# Designing a minibinder against an AraC-family regulator

The target is an AraC-family transcriptional regulator from Prevotellaceae, possibly just one domain of it.

Target sequence: MATGKYQITELKKCTADYRNILGDERKDELHDRIMEIIVDDKKYRDKDYTASKLAADLGTNCRYISAVMTERFHTNFNGLMNKHRIDEAKTLLAEEEYRDKSISEIGEMVGFGTRQAFYASFYRFLNTTPREFRVKHLGPKKRKRYSKKA

Starting binder: QRARGLRLVERLYQAMLSDGAEEVERVFESLSRSEREYLADFFNNQGDEWFDVRKDGGNSRDFEEIVDDFYGVVMAFLREDERRQRRRRRQ

Folding the sequences together gives this model.
């Protein structure tokens, strides 16, 4: 092949497709492993789990984790963690079995370190509050309403 | 000032009690830039005290949840307003 002789920059761009393919395959692999750790293994519930710990668990560095977060998840590490925490909180708030569990306890169960972070994140993602969400999905309590105050 | 921030917080809180987060949004959107700055200053400097006074420790869990809901709504709006301010400063 005489391609390397005449167009160094353009030939590198052609071979860059090969490097992009290898980069994309690695990013896809890391995407799948990140999903396994954070979502399938429910590591989002760990309030002390960090991007640095994720990088260490995957044998990579935080810079590459950040790139995969941006390019494959379209968010940052904390955004991904909080999205899945809020997704589970939604489920728990809509379940009759959890009707009597406090909203603050649900926020803690899904991995928020403070109630303030939970309430602000919940509103940011869903444009409604945890209390309003629960009432909308479960309706008012029938046997315990007389003990509640406005 | 402190009195202005307090009056705005109380106004937003009454909106929360009357019609929930939607009414808080309507009131917040009606605020001037300086009013939003008074709110932000209040939350940064005096917000924890205001919220502590309004919460009953263990005696009124639903009331604490309403107060926490209110906190989450106002913080979401203030953070979004701050992001908009940062974008304008870069232009």
């Amino acid at each position: 092949m005489a391609t390397g002789k005449y167009q160094i920059t353009e030939l590198k761009k052609c071979t860059a497709d090969y490097r992009n393919i290898l980069g994309d395959e690695r990013k896809d692999e890391l995407h799948d492993r990140i999903m396994e750790i954070i979502v399938d293994d429910k590591k989002y519930r760990d309030k002390d789990y960090t991007a640095s710990k994720l990088a260490a668990d995957l044998g990579t560095n935080c810079r590459y984790i950040s790139a995969v977060m941006t390019e494959r998840f379209h968010t940052n590490f904390n955004g991904l963690m909080n999205k899945h925490r809020i997704d589970e909180a939604k489920t728990l708030l809509a379940e009759e079995e959890y009707r009597d569990k406090s909203i603050s306890e649900i926020g803690e169960m899904v991995g928020f370190g403070t109630r303030q972070a939970f309430y602000a994140s919940f509103y940011r993602f869903l444009n409604t509050t945890p209390r309003e969400f629960r009432v909308k999905h479960l309706g008012p309590k029938k046997r315990k309403r007389y003990s509640k105050k406005a | 000032q402190r009195a202005r921030g307090l009056r705005l917080v109380e106004r937003l809180y009454q909106a929360m009690l009357s019609d929930g987060a939607e009414e808080v949004e309507r009131v917040f959107e009606s605020l001037s830039r300086s009013e939003r700055e008074y709110l932000a200053d209040f939350f940064n400097n005096q917000g924890d005290e205001w919220f502590d006074v309004r919460k009953d420790g263990g005696n009124s869990r639903d009331f604490e949840e309403i107060v926490d809901d209110f906190y989450g709504v106002v913080m979401a709006f203030l953070r979004e307003d701050e992001r908009r301010q940062r974008r304008r400063r870069r232009q």

The 91-residue binder leans on the target mainly through helix 4. Its D68 forms a salt bridge with target R115, its D69 hydrogen-bonds to target T129, and its A21, V73, A76 and F77 gather around target Y123.

Every structure and outcome here is computed, with no measured affinity behind it. Each variant is compared with the baseline, the best design so far, and all edits are to the binder.

## 1. Positions 68 and 77

In helix 4, D68 pairs with target R115 and rests on Y119, while F77 lies against target Y123. Are D to Q at position 68 and F to H at position 77 worth keeping?

Result: No, predicted binding declines sharply, and no reliable pose emerges. Glutamine gives up the charge and histidine offers a smaller, more polar ring, so either could be responsible. The baseline stays.

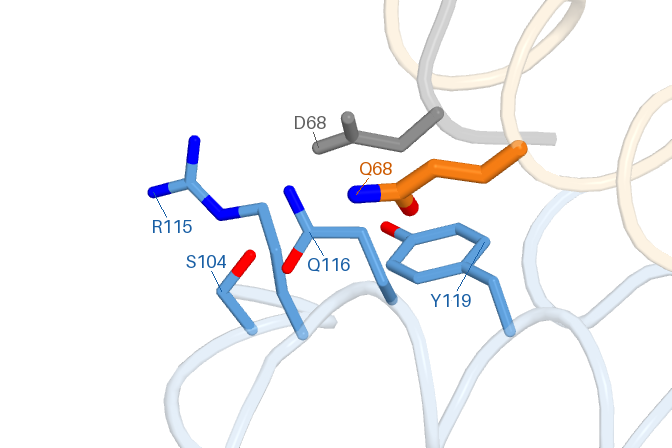
D to Q at position 68, overlaid on the earlier pose, with the old side chain gray, the new one orange and target S104, R115, Q116 and Y119 blue. In every panel, a dashed line is a polar contact in that particular model; the description keeps to bonds found in a majority of the models.

## 2. Positions 37 and 79

Neither E37 in helix 3 nor R79 in helix 4 touches the target steadily. Do E to D at position 37 and R to Q at position 79 weaken the interaction?

Result: No, the modelled interaction tightens. D37 makes no lasting contact, Q79 grazes target A120, and binder D68 now also packs against target R115. Shedding a positive charge near an arginine-rich surface may help, though neither edit is tested alone. Both enter the baseline.

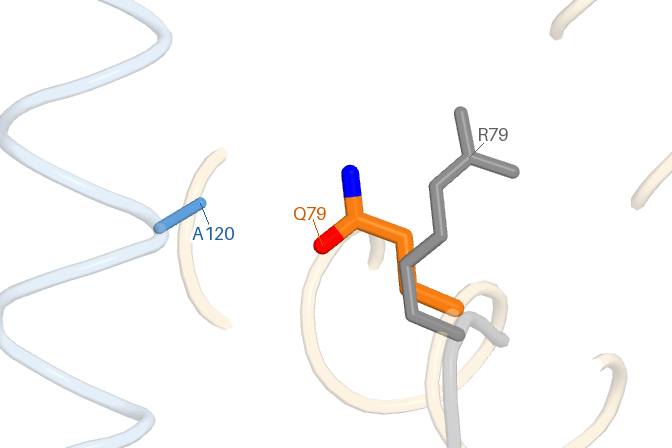
R to Q at position 79, with target A120.

## 3. Positions 66 and 83

In helix 4, I66 rests on target R131, and R83 sits near the like-charged target R124. How would you characterise I to V at position 66 with R to K at position 83?

Result: Unfavourable, as predicted binding suffers. V66 still meets R131 and K83 still faces R124, while binder Q79 gains a hydrogen bond to R124. Perhaps valine covers less of R131, but the contacts do not settle it. Both edits are dropped.

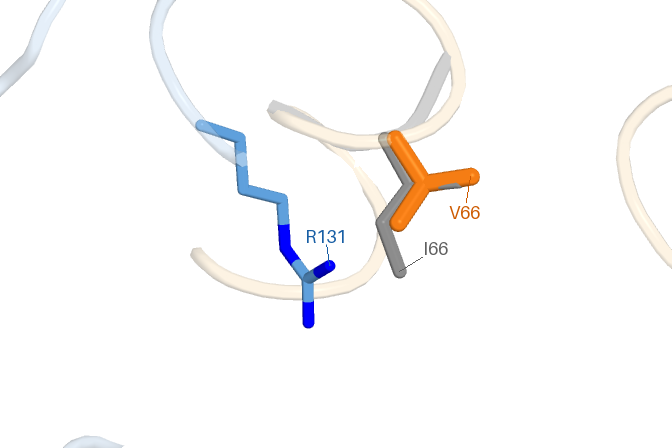
I to V at position 66, with target R131.

## 4. Positions 66 and 68

I66 lies on target R131, and D68 holds target R115 and touches Y119. Is binding preserved with I to K at position 66 and D to R at position 68?

Result: No, it is predicted to fall steeply, leaving the binder's placement uncertain. Each edit puts a positive charge beside a target arginine, so repulsion is a likely cause. Neither is kept.

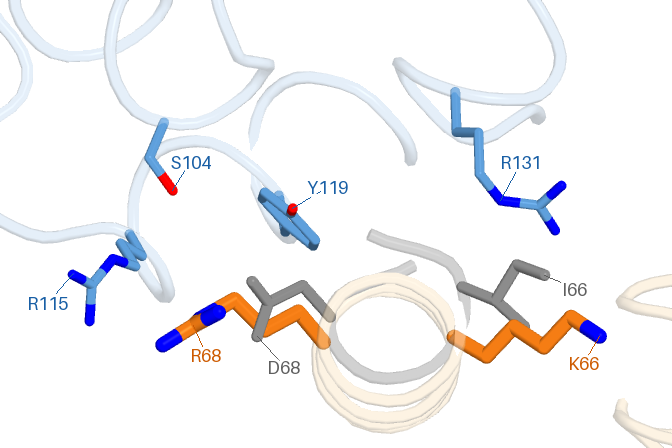
D to R at position 68 and I to K at position 66, with target S104, R115, Y119 and R131.

## 5. Position 66

The baseline still has I66 against target R131. What does I to Y at position 66 do to affinity?

Result: It raises predicted affinity. Y66 keeps the R131 contact, and an aromatic ring plausibly suits arginine's flat, charged end. The pose also shifts: binder M75 meets target A120 and binder R83 packs on R124, while hydrogen bonds from binder A21 to target E132 and binder D69 to the R131 backbone disappear. This single edit joins the baseline.

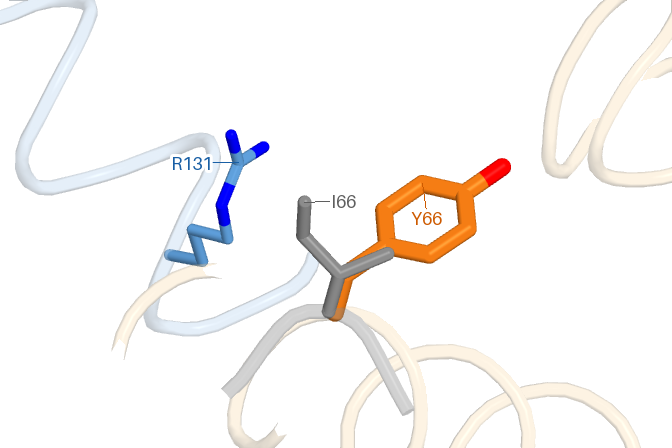
I to Y at position 66, with target R131.

## 6. Positions 61 and 84

In helix 4, R61 hydrogen-bonds to the backbone of target D100 and packs on S102, despite the nearby positive R134. Binder R84 has no steady partner. Would you keep R to E at position 61 and R to E at position 84?

Result: No, computed binding drops heavily. Neither glutamate finds a partner, the pose moves, and binder Y66 leaves target R131. Losing R61's hold on the target loop is the likelier cause. The baseline is unchanged.

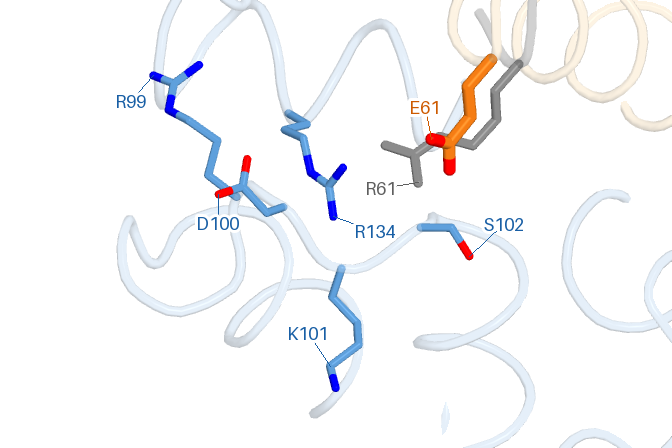
R to E at position 61, with target R99, D100, K101, S102 and R134.

## 7. Positions 69 and 76

In helix 4, D69 hydrogen-bonds to target T129 and packs on T129 and R131, while A76 touches target Y123. Do D to E at position 69 and A to V at position 76 weaken the interaction?

Result: Yes, greatly, according to the prediction, which yields no trustworthy arrangement. Both edits preserve chemistry but add bulk, suggesting that at least one site has little spare room. Both are discarded.

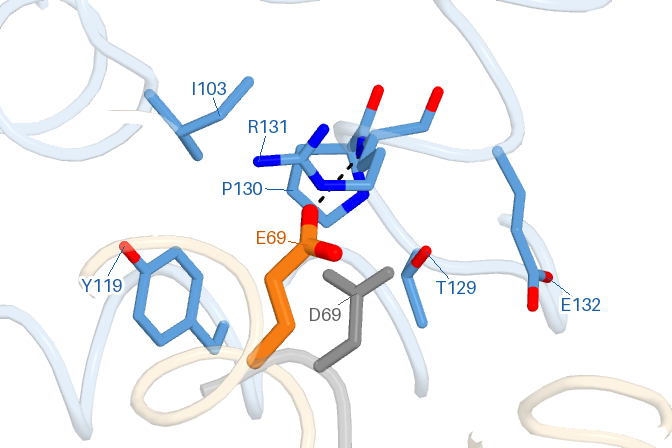
D to E at position 69, with target I103, Y119, T129, P130, R131 and E132.

## 8. Positions 61 and 83

R61 holds the target loop at D100 and S102, and R83 presses against target R124. How would you describe the effect of R to A at position 61 with R to E at position 83?

Result: Unfavourable, with weaker binding expected. The pose shifts and A61 loses the loop, although E83 forms a salt bridge with R124. The lost contacts probably outweigh the new charge pair. The baseline stands.

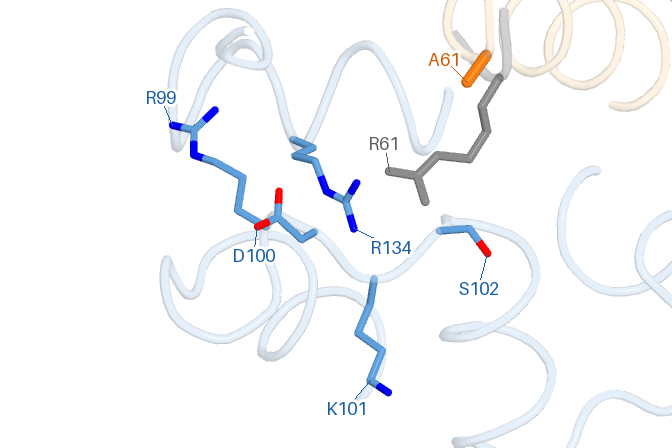
R to A at position 61, with target R99, D100, K101, S102 and R134.

## 9. Positions 55 and 65

K55 in helix 3 lies near the like-charged target R115. E65 in helix 4 packs on target I103 and hydrogen-bonds to its backbone. Does binding survive K to Y at position 55 and E to L at position 65?

Result: No, predicted binding is much reduced, with no dependable pose. Leucine's side chain cannot make that hydrogen bond, and tyrosine may crowd the interface, but their effects cannot be separated. Neither goes forward.

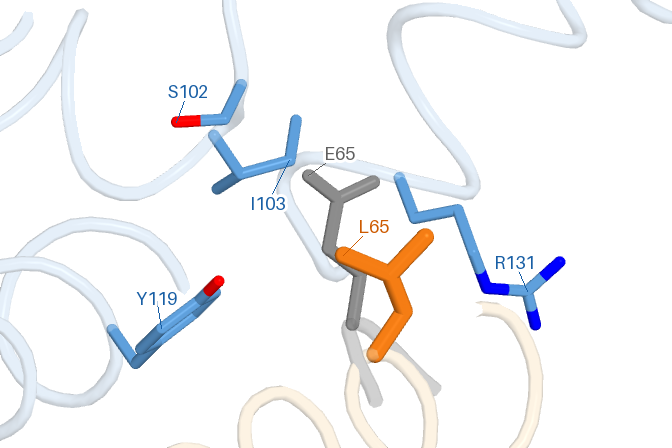
E to L at position 65, with target S102, I103, Y119 and R131.

## 10. Positions 65 and 77

E65 still grips target I103, and F77 still meets target Y123. What happens to affinity with E to Q at position 65 and F to G at position 77?

Result: Computed affinity falls markedly, and the binder finds no convincing placement. Glutamine removes a charge, while glycine removes the ring and tends to loosen helices. Both positions have now featured in earlier losses too, though never alone. The baseline remains.

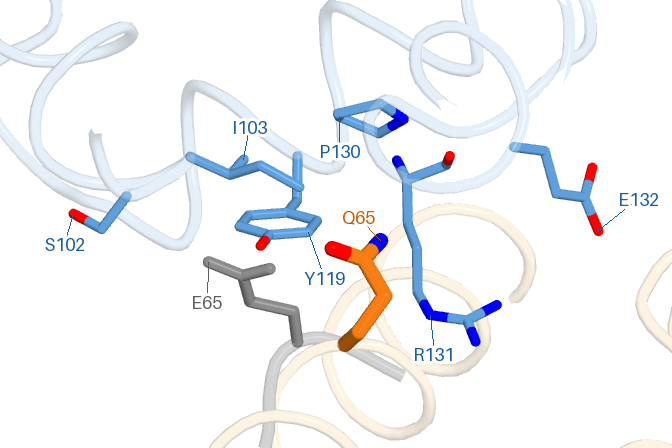
E to Q at position 65, overlaid on the earlier pose, with target S102, I103, Y119, P130, R131 and E132.

## 11. Positions 41 and 57

D41 and G57, both in helix 3, make no consistent target contact. Are D to A at position 41 and G to E at position 57 worth adopting?

Result: Yes, predicted binding improves. The pose shifts, yet neither new residue engages the target, so the contacts offer no explanation. Both replacements generally favour helices and may steady the binder. They enter the baseline.

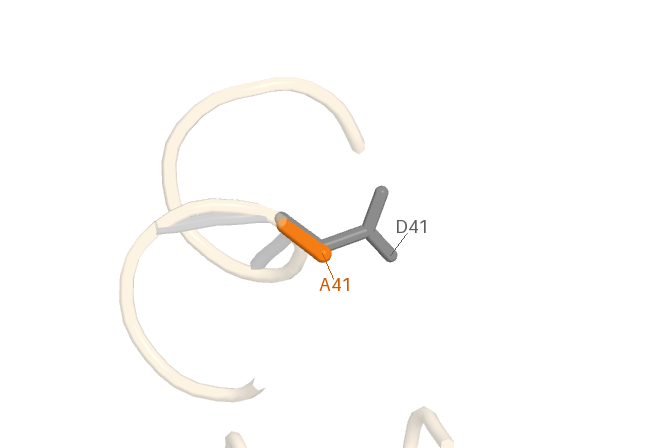
D to A at position 41, with no target residue close enough to draw.

## 12. Positions 71 and 83

In helix 4, Y71 rests on target Q116, and R83 still abuts target R124. Do Y to E at position 71 and R to E at position 83 loosen the interaction?

Result: No, it tightens in the model. E71 forms a salt bridge with target R115, and packs against and hydrogen-bonds to target Y6. E83 pairs with R124. Binder M75 gains target Q116, and binder A76 and Q79 settle on R124. Matching acids to arginines probably helps, and E83's presence here supports blaming A61 in variant 8. Both edits are carried forward.

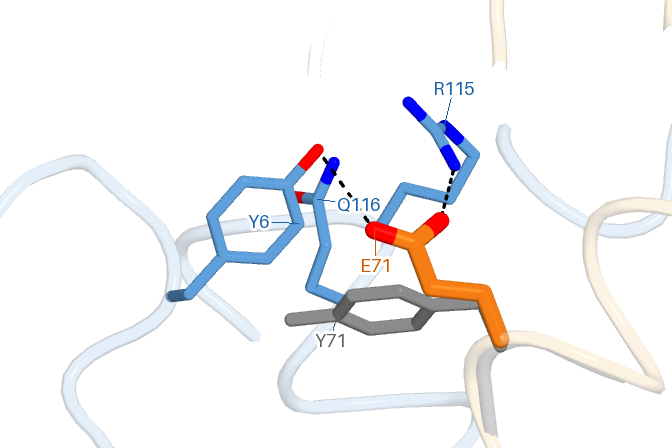
Y to E at position 71, with the old binder overlaid on the new pose and target Y6, R115 and Q116 shown.

## 13. Position 51

F51 in helix 3 only brushes target Y6. How would you characterise F to Y at position 51?

Result: Unfavourable, as modelled binding weakens. Y51 packs on and hydrogen-bonds to target R115, while binder R61 comes near the like-charged target K141. That repulsion, or competition with the acids already holding R115, may offset the new bond. The baseline keeps F51.

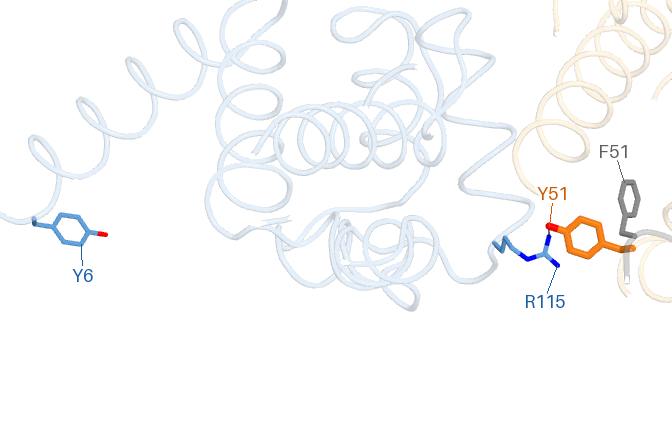
F to Y at position 51, with target Y6 and R115.

## 14. Positions 51 and 61

F51 skims target Y6, and R61 holds target D100 and S102. Is binding preserved with F to Y at position 51 and R to E at position 61?

Result: No, the predicted loss is large. The pose shifts, Y51 has no steady contact, and E61 trades the loop for a salt bridge with target K141. Binder E71 gains target Q116, but binder D62 and F63 lose target Y146, and binder E65 loses its hydrogen bond to I103. Since Y51 alone costs less, E61 appears to add harm. Neither edit stays.

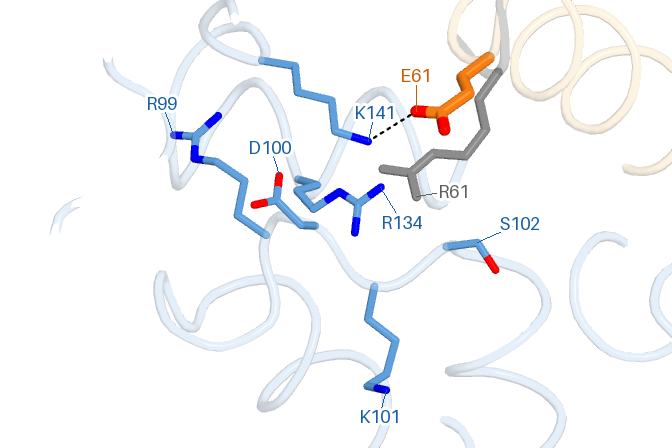
R to E at position 61, with target R99, D100, K101, S102, R134 and K141.

## 15. Positions 59 and 84

N59 in a loop and R84 in helix 4 lack steady target contacts. What do N to S at position 59 and R to A at position 84 do to affinity?

Result: They leave predicted affinity about the same, and neither new residue engages the target. This tolerance at position 84 further implicates E61 in variant 6. The baseline is retained.

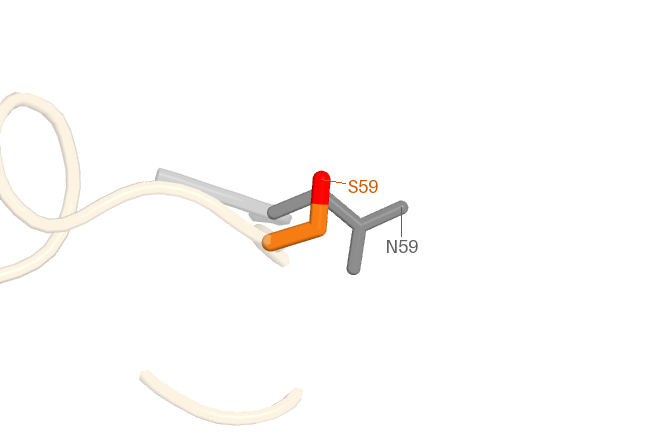
N to S at position 59, with no target residue close enough to draw.

## What this target wants

The best design is variant 12, which carries D37, A41, E57, Y66, E71, Q79 and E83. It is predicted to bind far better than the start, with a confidently modelled interface.

Final binder: QRARGLRLVERLYQAMLSDGAEEVERVFESLSRSERDYLAAFFNNQGDEWFDVRKDEGNSRDFEEYVDDFEGVVMAFLQEDEERQRRRRRQ

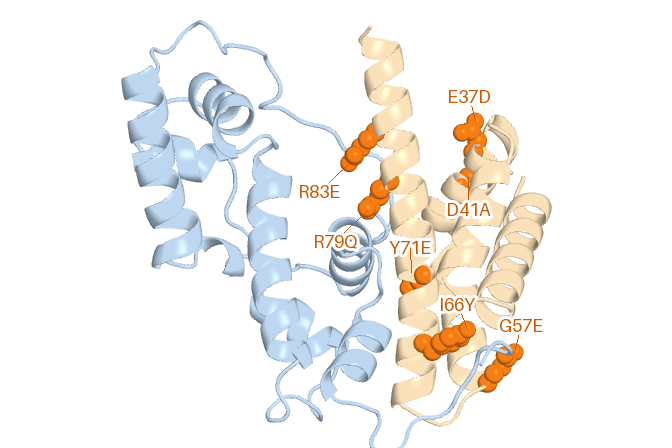
The final complex, with the target pale blue, the binder pale orange and side chains that differ from the start as orange spheres.

The predictions favour a helix 4 that meets the target's arginines with acids: binder D68 and E71 at R115, E83 at R124, and D62 at R131. They also favour tyrosine at binder position 66, against target R131 and Y146. Position 61 is the exception to the acid pattern, preferring an arginine that reaches the target's D100 backbone.

Evidence from paired edits supports keeping binder E65 at target I103, the short D69 at T129, and the small A76 and aromatic F77 at Y123.

The predictions discourage positive charges at binder positions 66 and 68, extra bulk at 69 and 76 together, and tyrosine at 51. A new hydrogen bond or salt bridge does not by itself ensure better predicted binding, especially when established contacts are lost to make it.